Designing a minibinder against a phospholipid transport protein

The surface our binder covers is a largely nonpolar patch, where a few helices and their neighboring loops present small alanines among larger aromatic side chains. It belongs to the phospholipid transport system transporter-binding protein from Aeromonadales.

The target sequence: MDNLTELTFTTVPKLWKQRDEIFRNSVFDMQNIRKIDAAGAAFLVQWAKTLDNKKIKLLNVSQTAVNLITTYRLNDILEIET

The starting design, 86 residues long: MIIRLEARYKGHPVRLELEVDPSGEAKSVAVTPAAELWEDFALAALRLVMKSKELAGPIRGPEDLQRLKEKLQRALEEIIAEEEAN

In silico complex, binder last:
Amino acid sequence: MDNLTELTFTTVPKLWKQRDEIFRNSVFDMQNIRKIDAAGAAFLVQWAKTLDNKKIKLLNVSQTAVNLITTYRLNDILEIET
Amino acid sequence: MIIRLEARYKGHPVRLELEVDPSGEAKSVAVTPAAELWEDFALAALRLVMKSKELAGPIRGPEDLQRLKEKLQRALEEIIAEEEAN
């Protein structure tokens, strides 16, 4: 993924158009992601659903993103590696 | 500015709140479904996000905001109907 800093309403539409390439990976390094909203969460859910075990591994997840994932109760499919 | 949408998805109530700026583009979206429904509703939410970019237009007053809300509500209902038909 290019130097992406947000998974939000402003960035997800372009990522969605590139999903065939992006969704080939089972791990997402979120080191540079500073902002995430419900559009970003929905993108990650769709990504996880395309994978064999219906889970995506997330690396370097910010506390803000952890809070969002927990609030939406997505920890079972968005696997936060600590 | 906040646009609130309400609908039913597979028999469950869902609510979406979109914060929009004067250009009519949404800056953020919040969704309130049940947890298990969130996994199913995520695609519909993404489709609404994509559709909202098409429907955006300047918000100069309350009439413009109401028209955008009505367009988004209709789009949401159409997306849900398509998802439920499959």
């Amino acid at each position: 993924m290019d130097n992406l800093t947000e998974l939000t309403f402003t960035t997800v539409p372009k990522l969605w158009k590139q999903r065939d390439e992006i969704f080939r990976n089972s791990v997402f390094d979120m080191q540079n992601i500073r902002k995430i909203d419900a559009a970003g969460a929905a993108f990650l859910v769709q990504w996880a659903k395309t994978l064999d075990n219906k889970k995506i591994k997330l690396l370097n997840v910010s506390q803000t993103a952890v809070n969002l994932i927990t609030t939406y109760r997505l920890n079972d499919i968005l696997e936060i590696e600590t | 500015m906040i646009i609130r949408l309400e609908a039913r998805y597979k028999g469950h109530p869902v609510r979406l709140e979109l914060e929009v700026d004067p250009s009519g583009e949404a800056k953020s979206v919040a969704v309130t479904p049940a947890a298990e429904l969130w996994e199913d509703f995520a695609l519909a939410a993404l489709r609404l996000v994509m559709k909202s970019k098409e429907l955006a237009g300047p918000i100069r007053g309350p009439e413009d905001l109401q028209r955008l809300k009505e367009k988004l509500q209709r789009a949401l209902e159409e997306i849900i109907a398509e998802e439920e038909a499959n």

The binder lays its first helix across target Pro13, Trp16, Ala42 and Val45, while its strands meet target Phe9, Ala38 and Ala39. Every structure and outcome here comes from computation, and none from a laboratory measurement. Each mutant is made from the best design so far and compared with it.

1. Valine in place of Leu18, with aspartate in place of Ser28, is computed to be neutral. On the binder's strands, the shorter valine loses touch with target Phe9, and the aspartate sits near the like charge of target Asp37. Both look costly, yet the pair shows no clear penalty.

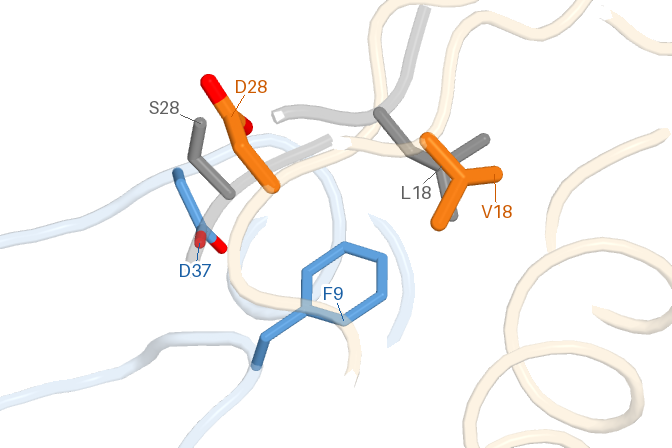
Valine in place of Leu18 and aspartate in place of Ser28, with old side chains gray, new ones orange, and target Phe9 and Asp37 blue. Only one of the repeated predictions is pictured each time, with dashes for its possible hydrogen bonds; the text goes by what most predictions agree on, which may be fewer bonds.

2. Glutamate in place of Met50 also computes as neutral. This helix methionine rests on target Pro13 and Trp16, whereas glutamate only grazes the tryptophan. Binder Glu39 meanwhile trades packing on target Ile77 for target Lys49.

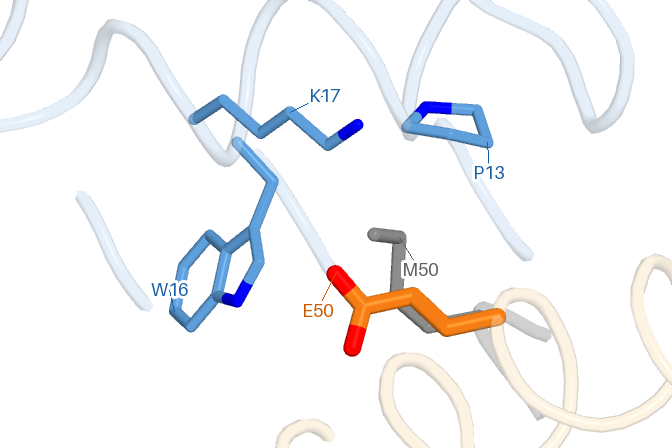
Glutamate in place of Met50, near target Pro13, Trp16 and Lys17.

3. With phenylalanine in place of Val49, the computed result is about the same. The ring keeps target Phe9 and exchanges target Pro13 for Ala38 and Ala39, while binder Val29 loses target Ala39. Packing seems merely redistributed.

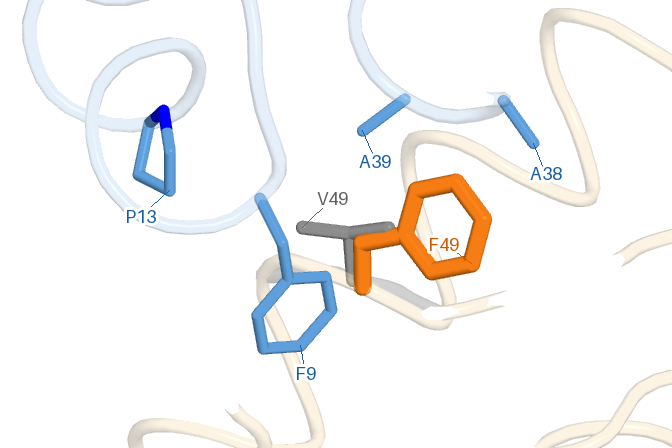
Phenylalanine in place of Val49, among target Phe9, Pro13, Ala38 and Ala39.

4. Leucine in place of Ser52 is computed to make little difference. The helix serine brushes target Phe9 and leucine settles against it, but the added nonpolar contact brings no evident benefit.

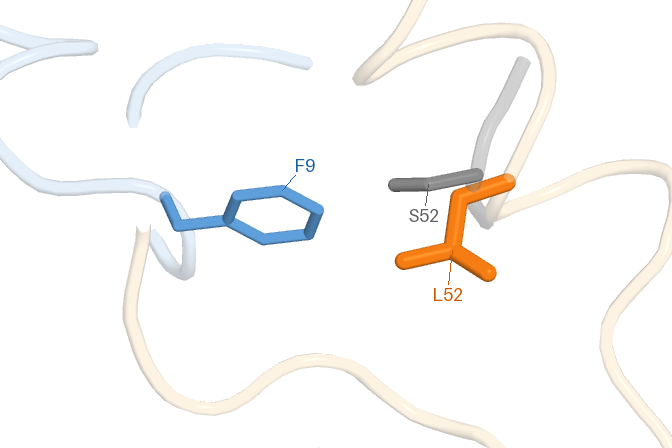
Leucine in place of Ser52, beside target Phe9.

5. Glutamine in place of Asp40, with methionine in place of binder Ala42, is computed to be unfavorable. Asp40 has no lasting target contact, while the alanine sits against target Ala42 and Val45. The mutant cannot be placed reliably. Crowding by methionine is plausible, though the two mutations aren't separated.

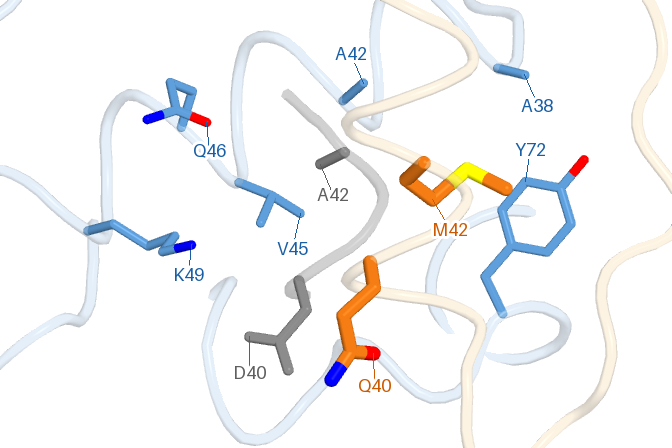
Glutamine in place of Asp40 and methionine in place of Ala42, with target Ala42, Val45 and Gln46.

6. Serine in place of Ala26 and glutamine in place of binder Ala42 are together computed to be unfavorable. Loop residue Ala26 normally touches target Phe9, and the mutant's position on the target is uncertain. We again have a larger residue at binder position 42, but either mutation could be responsible.

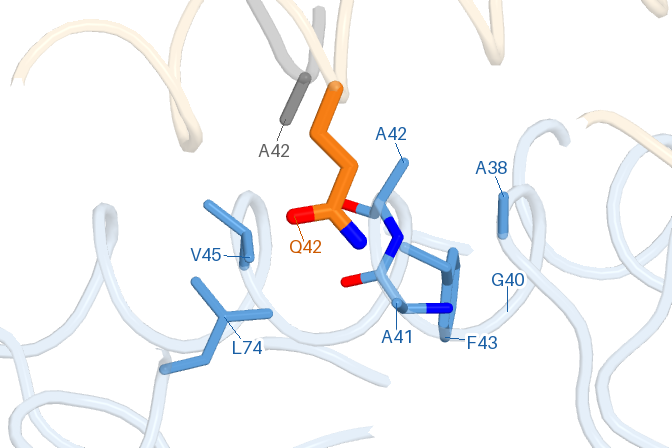
Glutamine in place of Ala42, overlaid on the earlier design's pose near target Ala38, Ala42 and Val45.

7. Leucine in place of Lys27 comes out neutral in the computation. Both side chains only skim target Phe9 and Asp37 from the third strand, so leucine probably has little to bury itself against.

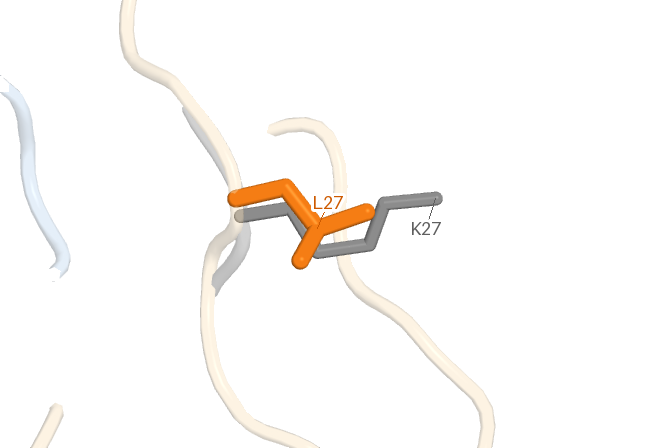
Leucine in place of Lys27, with no target residue near enough to draw.

8. Alanine in place of Val49 is computed to be favorable, and we carry it forward. It keeps target Phe9 and gives up Pro13. Elsewhere, binder Lys27 gains a backbone hydrogen bond to target Thr10, and binder Ser28 and Glu39 meet target Asp37 and Lys49, respectively. The benefit may come from the binder settling differently.

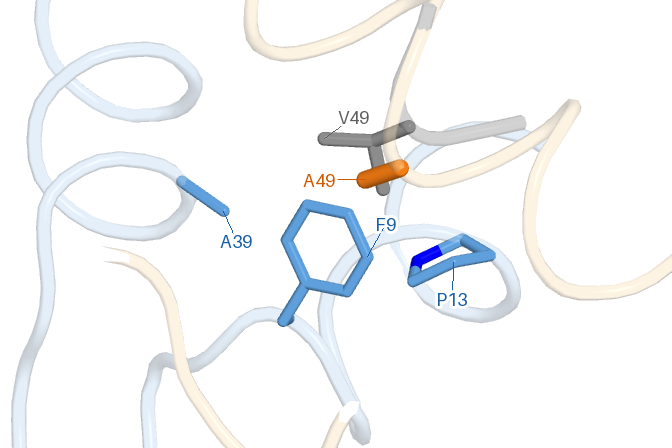
Alanine in place of Val49, near target Phe9, Pro13 and Ala39.

9. For arginine in place of Trp38 with phenylalanine in place of Leu48, the computed effect is neutral. Arginine gives up tryptophan's packing on target Ala38, Ala41 and Tyr72, but forms a salt bridge with target Asp76 and a hydrogen bond to the backbone of target Arg73. The phenylalanine leans on target Phe9. Gains and losses may cancel.

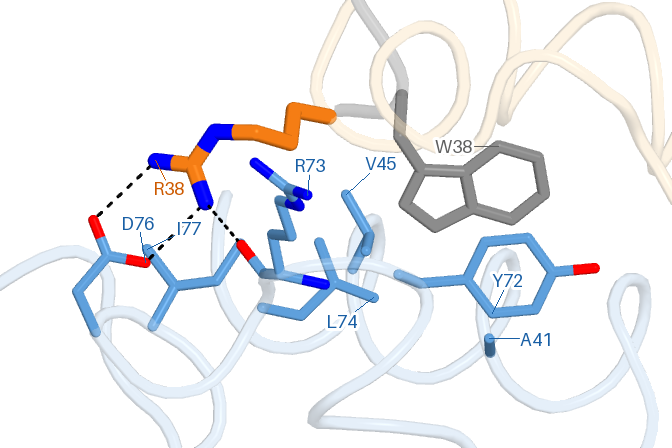
Arginine in place of Trp38, with target Tyr72, Arg73, Leu74 and Asp76.

10. Phenylalanine in place of binder Ala42, alone, is computed to be unfavorable. The ring keeps alanine's partners and adds target Tyr72 and Leu74, but binder Glu39 loses its backbone hydrogen bond to target Lys49 and its contact with target Ile77. Bulk here probably disturbs how the helix sits, which would also fit the methionine and glutamine mutants.

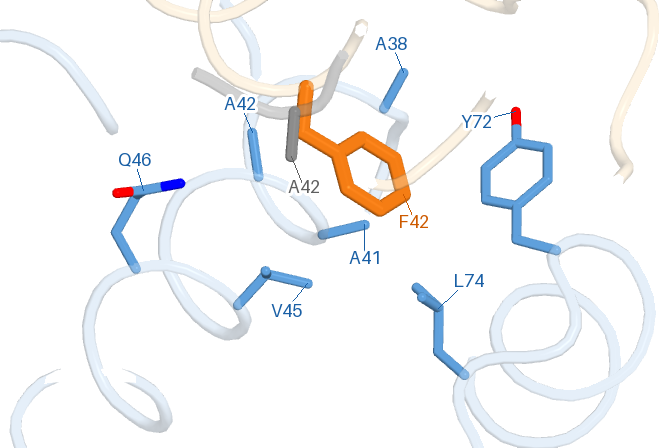
Phenylalanine in place of Ala42, among target Ala42, Val45, Tyr72 and Leu74.

11. Leucine in place of Ala45 is computed to be strongly favorable, and joins Ala49 in the best design so far. Alanine scarcely reaches target Phe9, whereas leucine covers target Ala38, Ala39 and Ala42. Their small methyl groups likely leave a nonpolar hollow that leucine fills. Binder Ala26 also gains a backbone hydrogen bond to target Thr10.

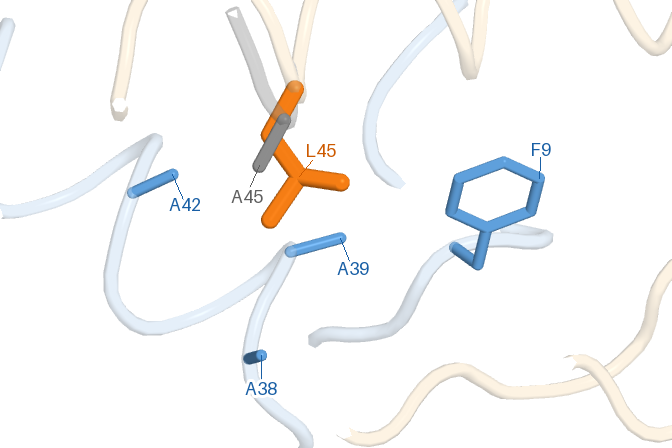
Leucine in place of Ala45, with target Phe9, Ala38, Ala39 and Ala42.

12. With glutamate in place of Leu46, the computed outcome is strongly unfavorable. Leucine nestles among target Val12, Trp16, Ala42, Phe43 and Gln46. Glutamate loses the first and last of these, and its new hydrogen bond to the backbone of target Phe43 probably cannot repay the cost of taking a charge out of water.

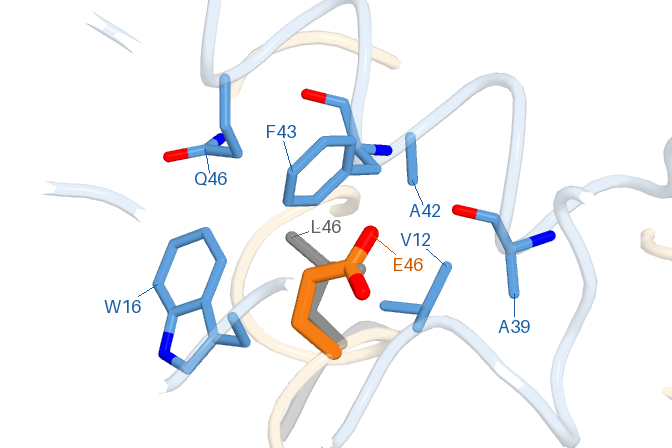
Glutamate in place of Leu46, among target Val12, Trp16, Phe43 and Gln46.

13. Methionine in place of Val31 is computed to be unfavorable. This strand position keeps its backbone hydrogen bond to target Tyr72 but loses target Ala38. Although binder Pro33 now meets that tyrosine, the compact, strand-favoring valine seems the better fit.

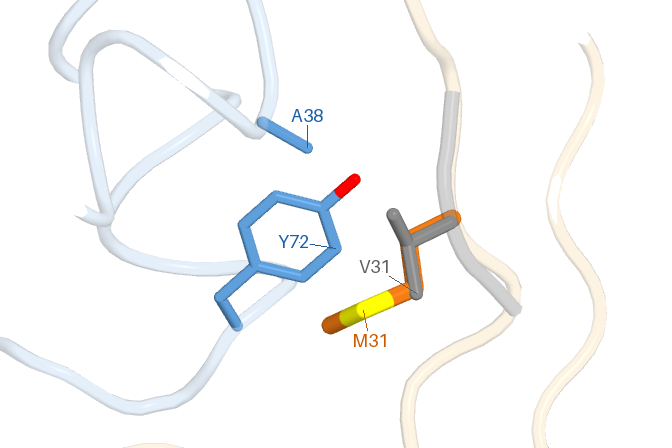
Methionine in place of Val31, beside target Ala38 and Tyr72.

14. Leucine in place of Trp38, with isoleucine in place of Leu46, is computed to be favorable, and both are kept. Leucine retains target Ala38 and Tyr72 but not Leu74, and isoleucine loses only target Phe43. Binder Ala42 now reaches target Gln46. These contacts don't explain the gain, and neither mutation can take sole credit.

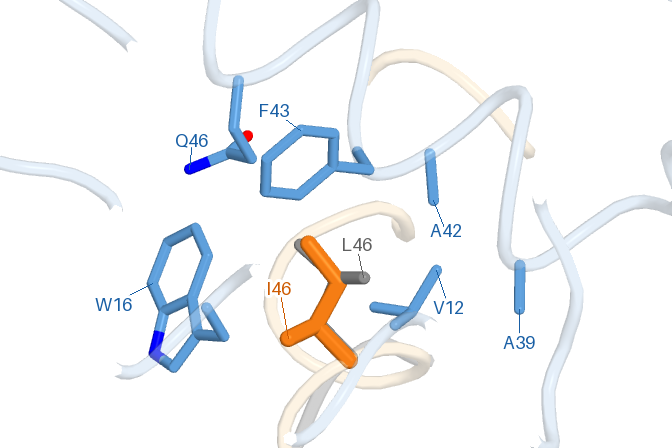
Isoleucine in place of Leu46, near target Val12, Trp16, Ala42 and Phe43.

15. Arginine in place of Leu45 and glutamine in place of Ala49 are jointly computed to be very unfavorable. The original pair covers target Phe9, Pro13 and the alanine patch; the mutant has no dependable placement. Long polar side chains likely suit this surface poorly, though we cannot divide the blame.

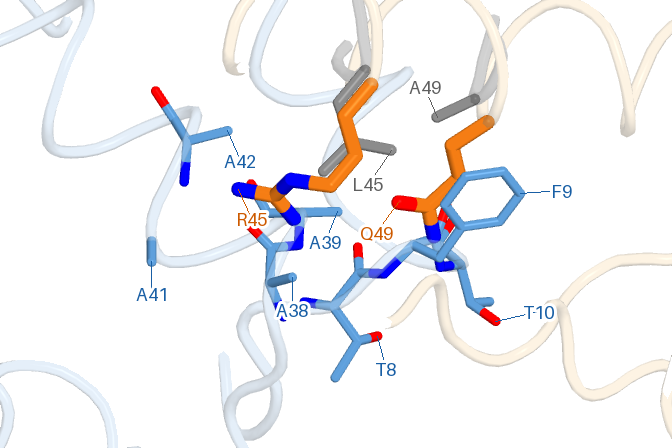
Arginine in place of Leu45 and glutamine in place of Ala49, overlaid on the earlier design's pose near target Phe9, Ala38, Ala39 and Ala42.

16. Alanine in place of Ser52 is computed to be neutral. Serine by now rests on target Phe9, and alanine does the same, suggesting the hydroxyl is dispensable.

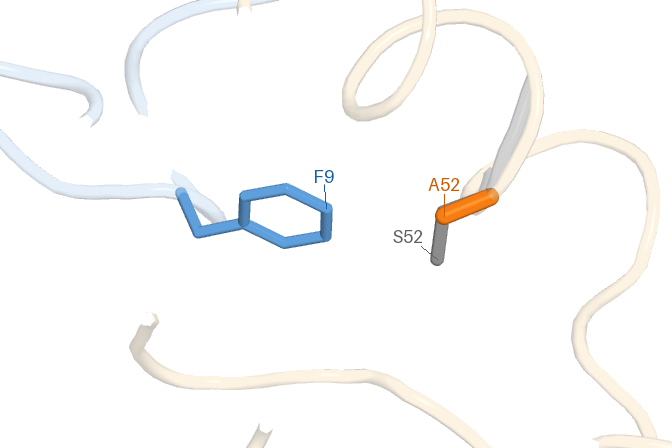
Alanine in place of Ser52, beside target Phe9.

17. Pairing phenylalanine in place of binder Tyr9 with alanine in place of Ser52 leaves the computed outcome essentially unchanged. Neither ring on the first strand steadily touches the target, and binder position 52 stays against target Phe9.

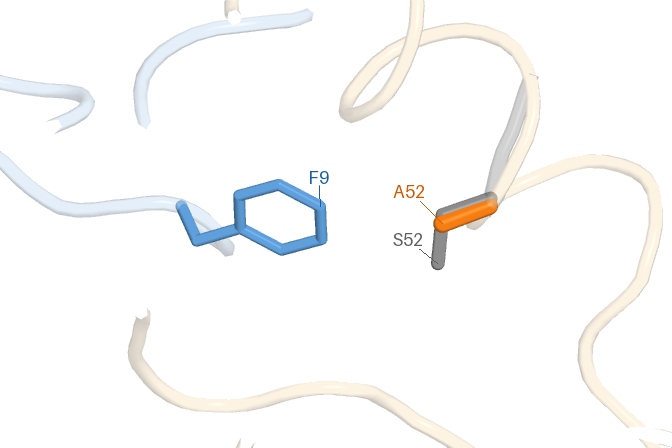
Alanine in place of Ser52 in the double mutant, with target Phe9.

18. On its own, phenylalanine in place of binder Tyr9 is computed to be neutral too. With or without its hydroxyl, the ring has no persistent partner on the target.

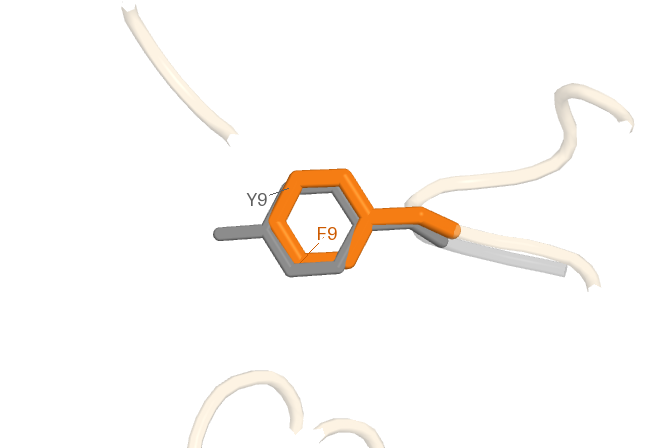
Phenylalanine in place of binder Tyr9, with no target residue within drawing range.

19. Tyrosine in place of Val29, with phenylalanine in place of binder Ala42, is computed to be strongly unfavorable. Tyrosine keeps valine's packing but swaps its backbone hydrogen bonds with target Asp37 and Ala38 for a bond to the backbone of target Ala39. Phenylalanine trades target Gln46 for Leu74, and binder Leu45 loses target Ala38 and Ala39. The two rings may together crowd that leucine out.

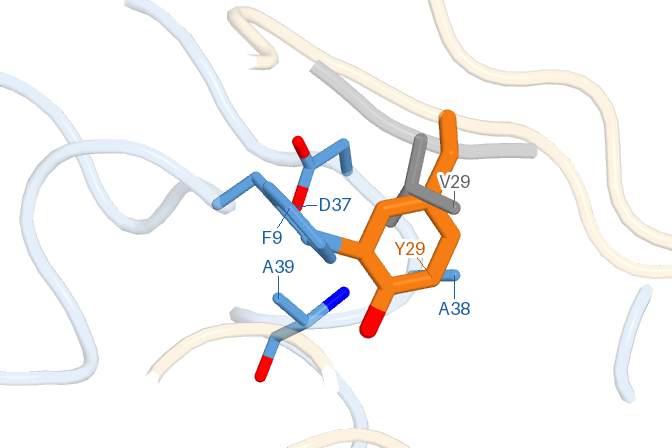
Tyrosine in place of Val29, with target Phe9, Asp37, Ala38 and Ala39.

The best design overall is mutant 14, carrying Leu38, Leu45, Ile46 and Ala49. It is computed to be far more favorable than the start, and its interface is predicted with confidence.

Its sequence: MIIRLEARYKGHPVRLELEVDPSGEAKSVAVTPAAELLEDFALALIRLAMKSKELAGPIRGPEDLQRLKEKLQRALEEIIAEEEAN

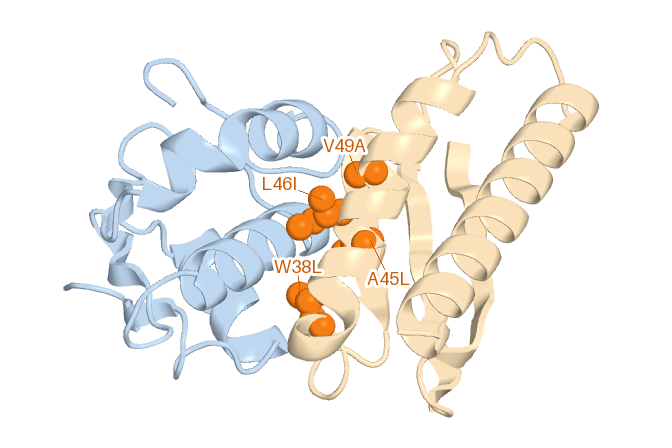
The whole final complex, with the target pale blue, the binder pale orange, and side chains that differ from the start as orange spheres.

So what does this target want? The predictions favor a nonpolar helix face with carefully matched sizes: leucine at binder position 45 over the target's alanines, leucine or isoleucine at 46 against target Trp16, and alanine at 42 and 49. Leucine at binder position 38 does well alongside Ile46. Beside the helix, they favor keeping binder Val29 and Val31, which combine packing on target Ala38 with backbone hydrogen bonds. Binder positions 9, 27, 50 and 52 tolerate the substitutions tried.

The predictions argue against bulk at binder position 42, a negative charge at 46 and methionine at 31. From paired mutations only, they also caution against long polar residues at 45 and 49, and tyrosine at 29.